Scientist: The target is a bacterial peptidase M17 leucyl aminopeptidase N-terminal domain-containing protein: MNVSTHELGLGGLDSLREVDALCLFVAEDDRPLPGIAGYVDWRLCGALSRVLQSGFFVGSRDDSLLLPSDGGFTVPRVFVLGLGRRGGMDAAALGEALASAGQVLARAKVDAVALEIPGQGALDDSARLSAFQERFLPAFKGKKVAVLADKEFARRLPSRKG

The starting minibinder is: MKKEFKGFTKEQVEKMVKIIKKIDEYTYKNFEKQKKAYEEIKKLMTEFGKTEQEIFDLYRILIKELQKEEKKK

Backbone model:
Amino acid sequence: MNVSTHELGLGGLDSLREVDALCLFVAEDDRPLPGIAGYVDWRLCGALSRVLQSGFFVGSRDDSLLLPSDGGFTVPRVFVLGLGRRGGMDAAALGEALASAGQVLARAKVDAVALEIPGQGALDDSARLSAFQERFLPAFKGKKVAVLADKEFARRLPSRKG
Amino acid sequence: MKKEFKGFTKEQVEKMVKIIKKIDEYTYKNFEKQKKAYEEIKKLMTEFGKTEQEIFDLYRILIKELQKEEKKK
């Protein structure tokens, strides 16, 4: 299992190497966009916010959207996965979102992915890590996974920073 | 907005607020002008002597503050 950790910020976004897709998780009720999704939107001059405000994609559970990075950062493709409502999210809902993301990325032939593990503020870090390991990582067996995380969460991950 | 934020002067905050209001005004109306307004905010890195991360951090705070003010109306 090839898992690396990167700073949760613009510096971490720019530190990604040999990653062919960034996977964002967006909830229906989470505005302004938090975490790495906010950084990506900023780098894309509001492109994600514009799509969300148009209603074409609103973050509904199991919905997905593909955006090009257009040179705003090193990763060429951005997959956006809907979480549904953030309020009331439990471990099962988080796990389903992670499994759905793994399936979408596998169908798109993504070999190296970066993500921020969703559920911060709704579930504790142990539950977030368990869901990631159980529901997302199996889709990337033998492939590269880069996790964007704050220092506290990064200490729970088994691999070294990338 | 008349608040002071750590590491920024009152004048710097007011300048950024003006540009943020342009971004909101141009949403769905003129993509090229909205993109230019984002580029204007990013140019403040050099003008204020701040990193992109510092500029983004203030931007996010100001968007939240402006949303709160709109809800009071």
């Amino acid at each position: 299992m090839n898992v690396s950790t990167h700073e949760l910020g613009l510096g971490g976004l720019d530190s990604l190497r040999e990653v062919d897709a960034l996977c964002l998780f967006v909830a229906e009720d989470d505005r302004p966009l938090p975490g790495i999704a906010g950084y990506v939107d900023w780098r894309l001059c509001g492109a994600l916010s514009r799509v969300l405000q148009s209603g074409f994609f609103v973050g509904s559970r199991d919905d997905s959207l593909l955006l090009p990075s257009d040179g705003g950062f090193t990763v060429p493709r951005v997959f956006v996965l809907g979480l549904g409502r953030r309020g009331g999210m439990d471990a099962a809902a988080l796990g389903e979102a992670l499994a759905s993301a793994g399936q979408v990325l596998a169908r798109a032939k993504v070999d190296a992915v970066a993500l921020e593990i969703p559920g911060q503020g709704a579930l504790d870090d142990s539950a977030r890590l368990s869901a990631f390991q159980e529901r997302f990582l199996p889709a990337f067996k033998g492939k590269k996974v880069a996790v964007l995380a704050d220092k506290e969460f990064a200490r729970r991950l088994p691999s070294r920073k990338g | 907005m008349k608040k002071e934020f750590k590491g920024f002067t009152k004048e710097q905050v007011e300048k950024m607020v003006k540009i943020i209001k342009k971004i909101d005004e141009y949403t769905y109306k003129n993509f090229e002008k909205q993109k230019k307004a984002y580029e204007e905010i990013k140019k403040l890195m050099t003008e204020f002597g701040k990193t992109e991360q510092e500029i983004f951090d203030l931007y996010r705070i100001l968007i939240k503050e402006l949303q709160k003010e709109e809800k009071k109306k």

Every structure and binding outcome here comes from computation rather than measurement. Is the binder variant Tyr28Phe+Glu52Asp better, worse or the same as the start?

Colleague: Far worse, by prediction. In the binder's first helix, Tyr28 rests against target Gln53 and Ser54 and hydrogen-bonds to their backbone, whereas phenylalanine only grazes that Gln53. In the third helix, Asp52 keeps the glutamate's contacts with target Leu10, Trp42 and Arg43. Looser packing at 28 or the shorter reach at 52 could be responsible. The start remains the current lead.

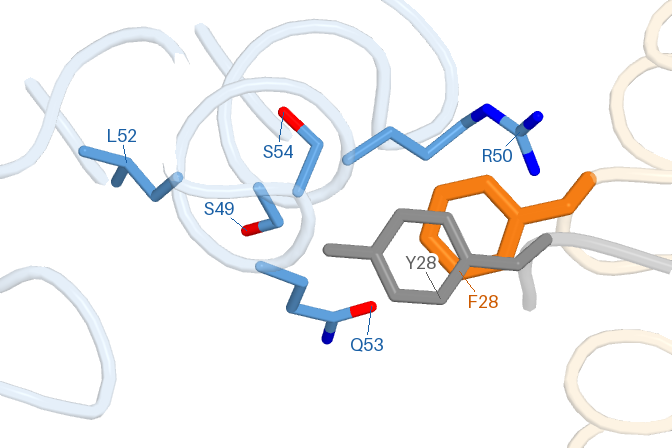
Tyr28Phe is shown near target Gln53 and Ser54, with the old side chain gray, the new one orange and target residues blue. Dashes in these pictures mark polar contacts in a single prediction; the discussion ignores those that don't recur across predictions.

Scientist: How would you tag Lys35Arg+Phe56Gln: better, worse or tie?

Colleague: Worse, by a wide predicted margin. Binder Lys35, in the second helix, touches target Cys45, and Phe56, in the third, lies against target Gly38, Tyr39 and Trp42. Polar glutamine probably suits that aromatic patch poorly, but the variant has no reliable placement on the target, and either mutation could contribute.

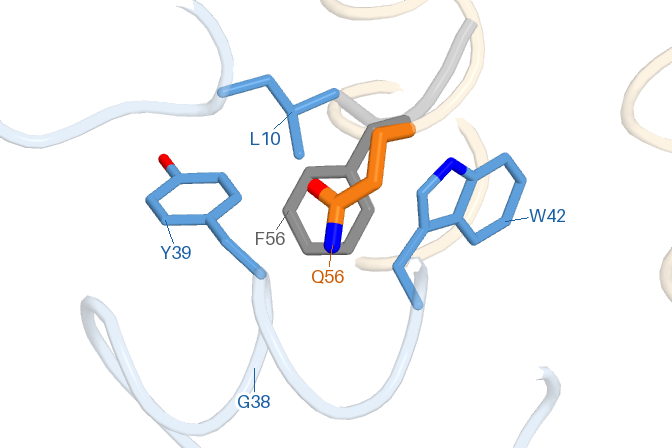
Phe56Gln is shown with target Leu10, Gly38, Tyr39 and Trp42.

Scientist: What's the binding verdict on Ile41Val+Gln53Val?

Colleague: Unfavorable: much weaker predicted binding. Binder Ile41 leans on target Trp42, while binder Gln53 hydrogen-bonds to target Tyr39 and the backbone of Leu10. The new arrangement is uncertain, but valine shortens both side chains and has no polar group to replace the glutamine's amide.

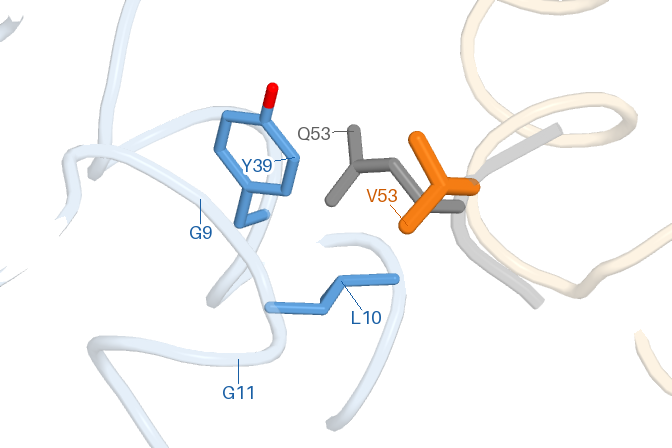
Binder Gln53Val is shown with target Gly9, Leu10, Gly11 and Tyr39.

Scientist: In your opinion, does Arg60Val+Gln67Leu bind more poorly or more strongly than the current lead?

Colleague: More poorly, according to the model. Binder Arg60, in the third helix, hydrogen-bonds to the backbone of target Leu33 and touches Pro34. Valine gives up both for contact with target Pro32, which may be too little compensation. Binder position 67 only brushes target Arg31 and Pro32, before and after.

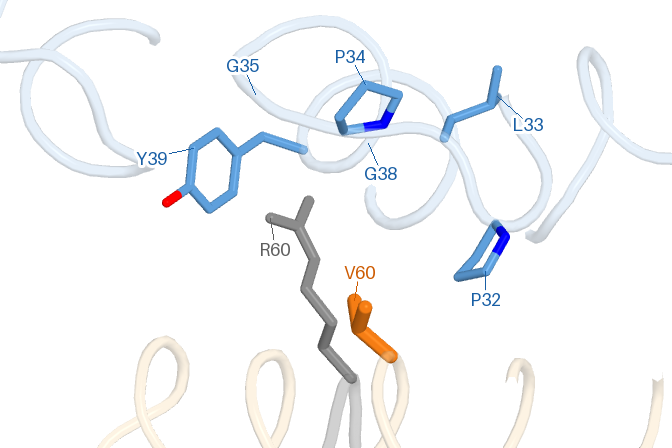
Arg60Val is shown beside target Pro32, Leu33 and Pro34.

Scientist: Does Arg60Phe improve or worsen binding?

Colleague: It improves predicted binding. The arginine's backbone hydrogen bond goes, and the phenyl ring settles against target Pro32 and Leu33. A broad nonpolar face seems to suit this proline-rich loop, offering more surface than valine could. The gain comes even though binder Tyr38 loses its packing against target Trp42, and binder Gln53 its packing against target Tyr39. This variant becomes the current lead.

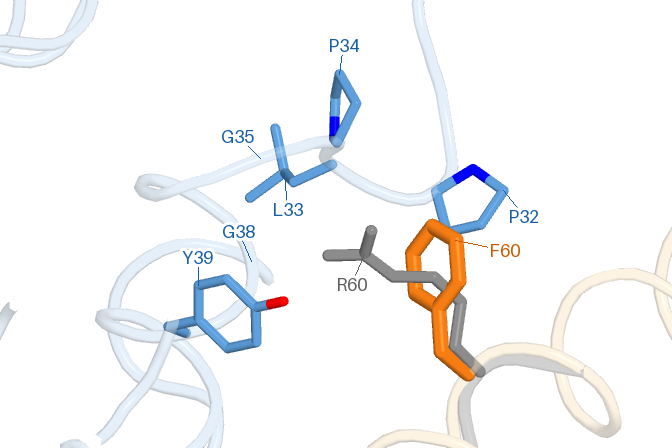
Arg60Phe is shown beside target Pro32, Leu33 and Pro34.

Scientist: If Glu52Met+Phe56Val were adopted, would it be worth keeping?

Colleague: No, computed binding declines sharply. Binder Glu52 sits against target Leu10 and Trp42, hydrogen-bonds to that tryptophan and forms a salt bridge with target Arg43. Methionine has no charge to offer, and valine at binder position 56 lacks the ring that covered target Tyr39 and Trp42. Both losses are plausible causes, though no dependable complex emerges to show it.

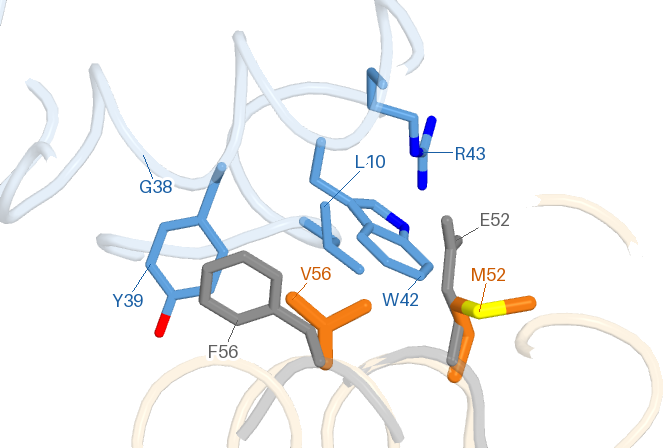
Glu52Met+Phe56Val is shown with target Leu10, Tyr39, Trp42 and Arg43.

Scientist: Is Glu52Ile+Phe56Leu better, worse or the same as the current lead?

Colleague: Much worse in the prediction, with no trustworthy binding geometry. Leucine is nearer to phenylalanine in size, but it is not flat or aromatic, and isoleucine cannot pair with target Arg43. Hydrophobic character alone appears insufficient for this pair of positions.

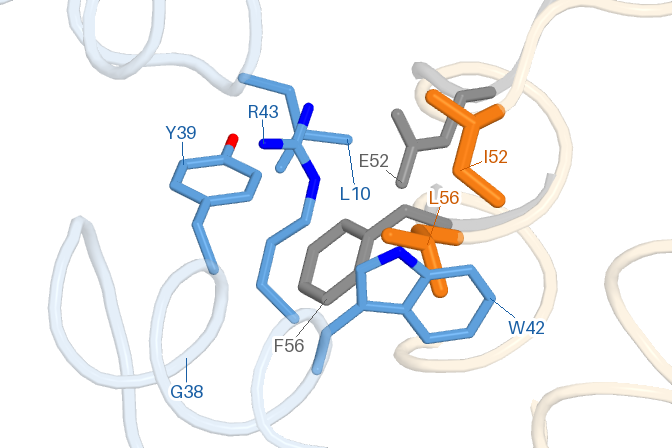
Glu52Ile+Phe56Leu is laid onto the earlier design's pose near target Tyr39, Trp42 and Arg43.

Scientist: Which tag fits Glu52Leu+Gln67Ser: better, worse or tie?

Colleague: Worse, with a large modelled drop. Binder Phe56 is intact this time, yet the variant still cannot be placed with confidence. Leucine removes the carboxylate that engaged target Trp42 and Arg43, which is my main suspect. However, binder Gln67 touches target Pro32 in the current lead, so shortening it may also matter.

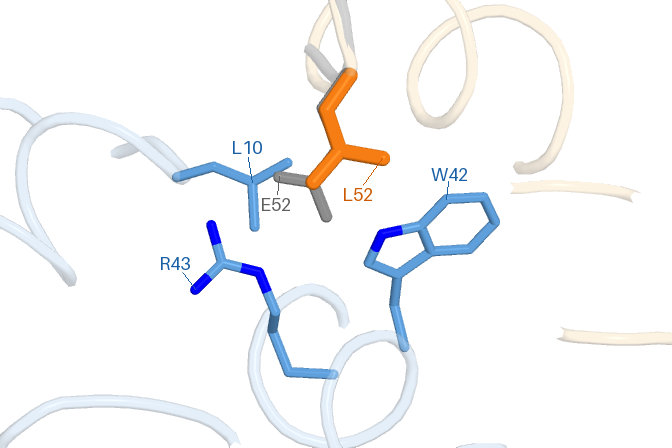
Glu52Leu is overlaid on the earlier design's pose beside target Leu10, Trp42 and Arg43.

Scientist: What's the verdict on Tyr38Gln+Glu52Tyr?

Colleague: Unfavorable: binding is expected to be far weaker. Binder Tyr38, in the second helix, covers target Cys45 and Gly46, and glutamine has less surface for that job. Tyrosine at 52 can hydrogen-bond, but it puts a bulky neutral ring where an acid met target Arg43. Where the new side chains would sit is unresolved.

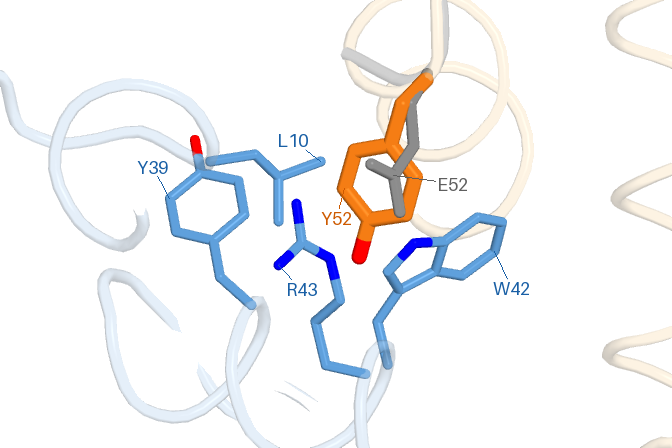
Glu52Tyr is laid onto the earlier design's pose with target Leu10, Tyr39, Trp42 and Arg43.

Scientist: I'd value your opinion on Glu52Thr+Tyr59Arg. Is it stronger or weaker than the current lead?

Colleague: Far weaker, as modelled, and without a convincing docked position. Binder Glu52 and Tyr59 both contact target Trp42 from the third helix. Threonine is short and uncharged, while arginine replaces an aromatic ring with a flexible cation, so the pair probably disrupts the cradle around that tryptophan.

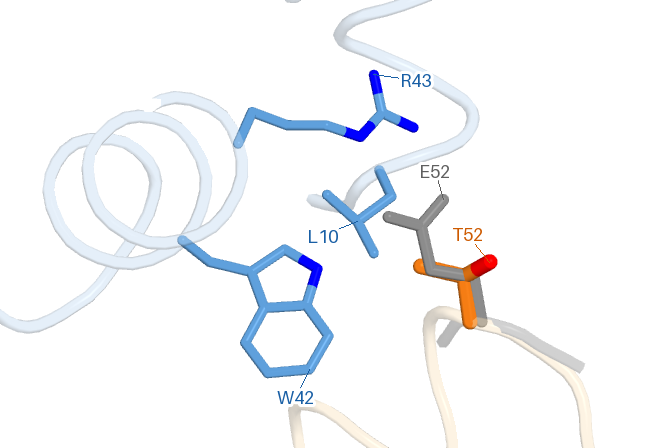
Glu52Thr is overlaid on the earlier design's pose near target Leu10, Trp42 and Arg43.

Scientist: Can you tell me whether Gln34Leu improves or worsens binding?

Colleague: Neither; the prediction looks neutral. Binder Gln34, in the second helix, lies along target Arg50 and hydrogen-bonds to it, and leucine keeps only the packing. Meanwhile binder Thr27 gains contact with target Arg50 and Gln53, and binder Tyr38 regains target Trp42. Either the hydrogen bond is worth little or these gains offset it. The mutation is not carried forward.

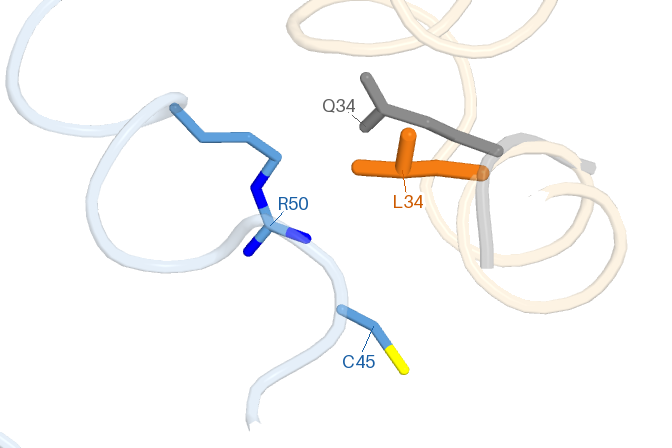
Gln34Leu is shown with target Cys45 and Arg50.

Scientist: Would Lys42Asn+Glu52Met be worth keeping?

Colleague: No, predicted binding falls steeply. Binder Lys42 reaches from the second helix to lie against target Trp42 and hydrogen-bond to its backbone. Asparagine may be too short for that, and methionine again forfeits the salt bridge to target Arg43. With no credible model of the bound variant, these remain inferences.

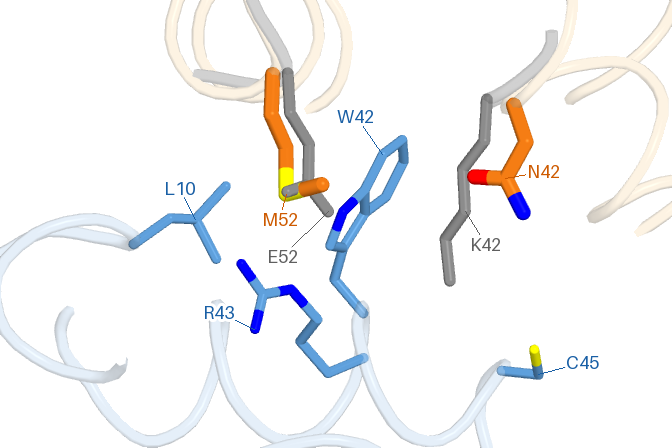
Lys42Asn+Glu52Met is laid onto the earlier design's pose with target Leu10, Trp42, Arg43 and Cys45.

Scientist: Does Glu52Arg+Gln67Arg come out better, worse or the same?

Colleague: Far worse, by computation, and its position on the target is uncertain. Reversing the charge at binder position 52 would put an arginine beside target Arg43, likely turning attraction into repulsion. That cannot be separated from the effect of replacing binder Gln67 next to target Pro32.

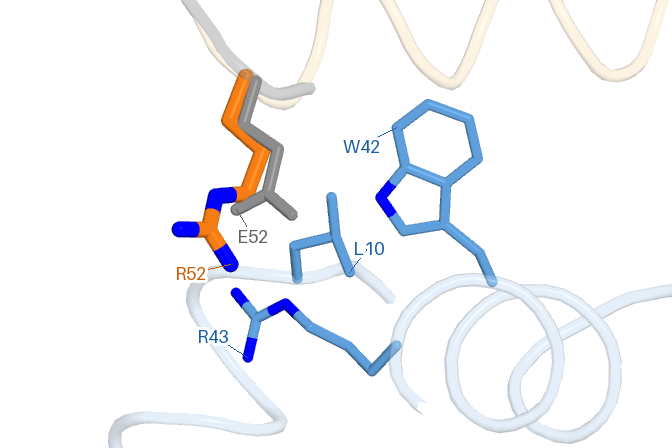
Glu52Arg is overlaid on the earlier design's pose beside target Leu10, Trp42 and Arg43.

Scientist: Tag Tyr28Leu+Ile61Glu for me: better, worse or tie?

Colleague: Better, the prediction says. Binder Leu28 gives up the tyrosine's backbone hydrogen bonds but nestles against target Arg50, Gln53 and Ser54, suggesting that a good fit can do without them. Binder Thr27 also picks up target Gln53, and binder Tyr38 recovers target Trp42. Binder position 61 has no lasting target contact either way, though an indirect contribution is possible. Both mutations join Arg60Phe in the current lead.

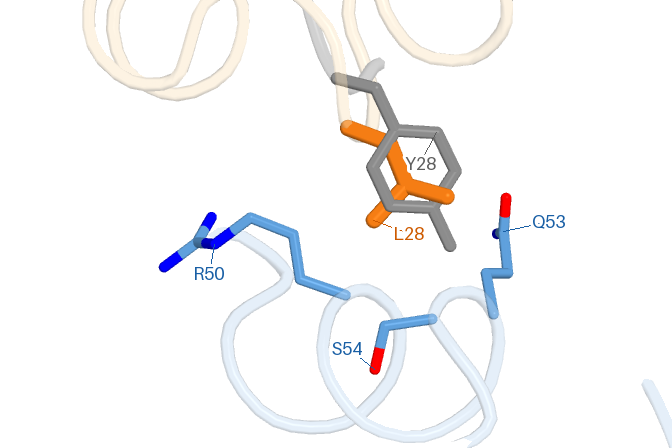
Tyr28Leu is shown with target Arg50, Gln53 and Ser54.

Scientist: What's the binding verdict on Thr9Ser+Gln34Thr?

Colleague: Favorable: stronger predicted binding. Binder Thr34 lets go of target Arg50 and only skims Cys45, while binder Phe31 gains contact with target Gly46 and Ala47. Perhaps the smaller neighbor lets that ring settle closer. Position 9, in a binder loop, makes no persistent target contact before or after, but its role isn't isolated. The current lead takes on both mutations.

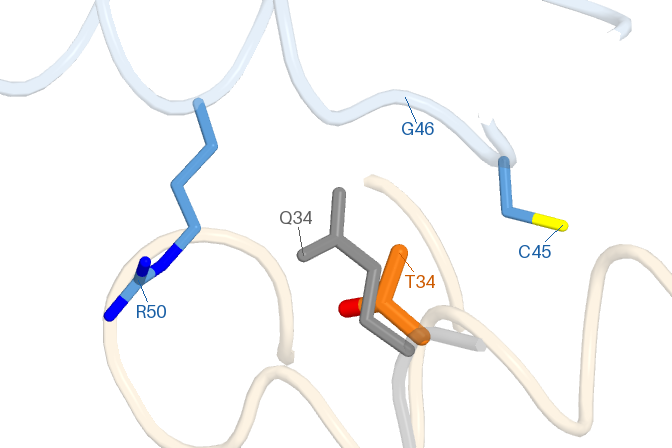
Gln34Thr is shown with target Cys45, Gly46 and Arg50.

Scientist: What's your opinion of Glu52Leu+Phe56Glu: weaker or stronger than the current lead?

Colleague: Much weaker, by prediction, with no well-defined bound arrangement. Leucine removes the acid facing target Arg43, and glutamate puts an acid where a ring met target Gly38, Tyr39 and Trp42. The binder's net charge is unchanged, so the location of the charged and nonpolar groups seems to be what matters.

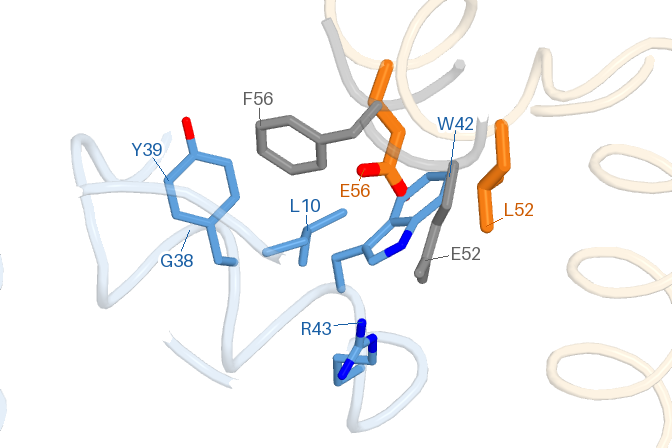
Glu52Leu+Phe56Glu is laid onto the earlier design's pose near target Gly38, Tyr39, Trp42 and Arg43.

Scientist: Does Leu28Gln+Phe60Val improve or worsen binding?

Colleague: It greatly worsens modelled binding. Binder Gln28 hydrogen-bonds to the backbone of target Arg50 but loses the leucine's packing against target Gln53 and Ser54. Binder Phe60 spans target Pro32 and Pro34 in the current lead, whereas valine reaches only Pro32. Binder Phe31 also loses target Gly46 and Ala47. The new hydrogen bond apparently cannot repay so much lost packing.

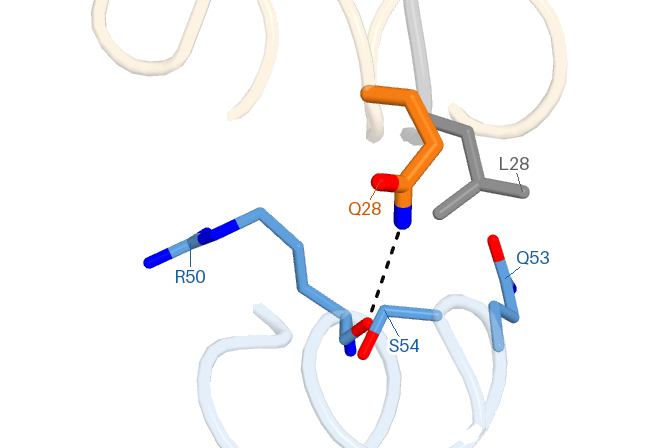
Leu28Gln is shown with target Arg50, Gln53 and Ser54.

Scientist: Which design is best overall?

Colleague: The one carrying Thr9Ser+Tyr28Leu+Gln34Thr+Arg60Phe+Ile61Glu. It is predicted to bind far better than the start, and its interface is modelled with confidence. Its sequence is: MKKEFKGFSKEQVEKMVKIIKKIDEYTLKNFEKTKKAYEEIKKLMTEFGKTEQEIFDLYFELIKELQKEEKKK

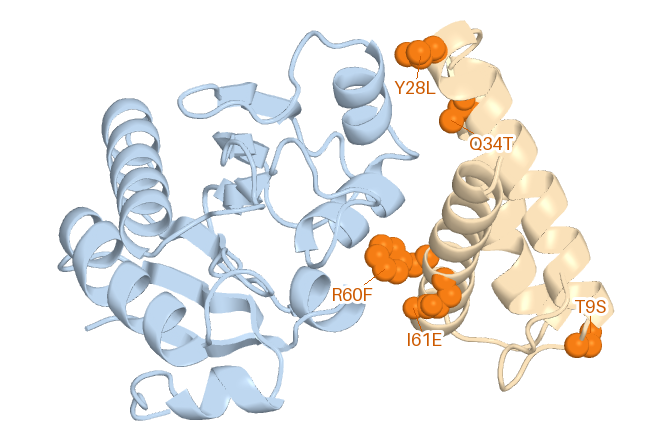
The whole final complex is shown with the target pale blue, the binder pale orange and the side chains that differ from the start as orange spheres.

Scientist: So what does this target want from a binder?

Colleague: The predictions favor surrounding target Trp42 with the binder's aromatic Tyr38, Phe56 and Tyr59, its aliphatic Ile41 and Ile55, and the long side chain of Lys42. Alongside these, they favor glutamate at binder position 52 to engage target Trp42 and Arg43, and glutamine at binder position 53 to hydrogen-bond with target Tyr39 and the Leu10 backbone.

Around that center, they favor well-fitted nonpolar packing: phenylalanine at binder position 60 over target Pro32 and Pro34, leucine at 28 against target Gln53 and Ser54, and binder Phe31 across target Cys45, Gly46, Ala47 and Arg50, with a small threonine at binder position 34. The starting hydrogen bonds from binder positions 28, 34 and 60 appear dispensable, although Arg60Phe is the only gain traced to a single mutation.

They disfavor replacing binder Glu52 or Phe56, putting valine at 60, or trading the packing at 28 for a polar contact. Each of those changes comes paired with another, so the warning is firmest at 52 and 56, where every replacement accompanies a large predicted loss.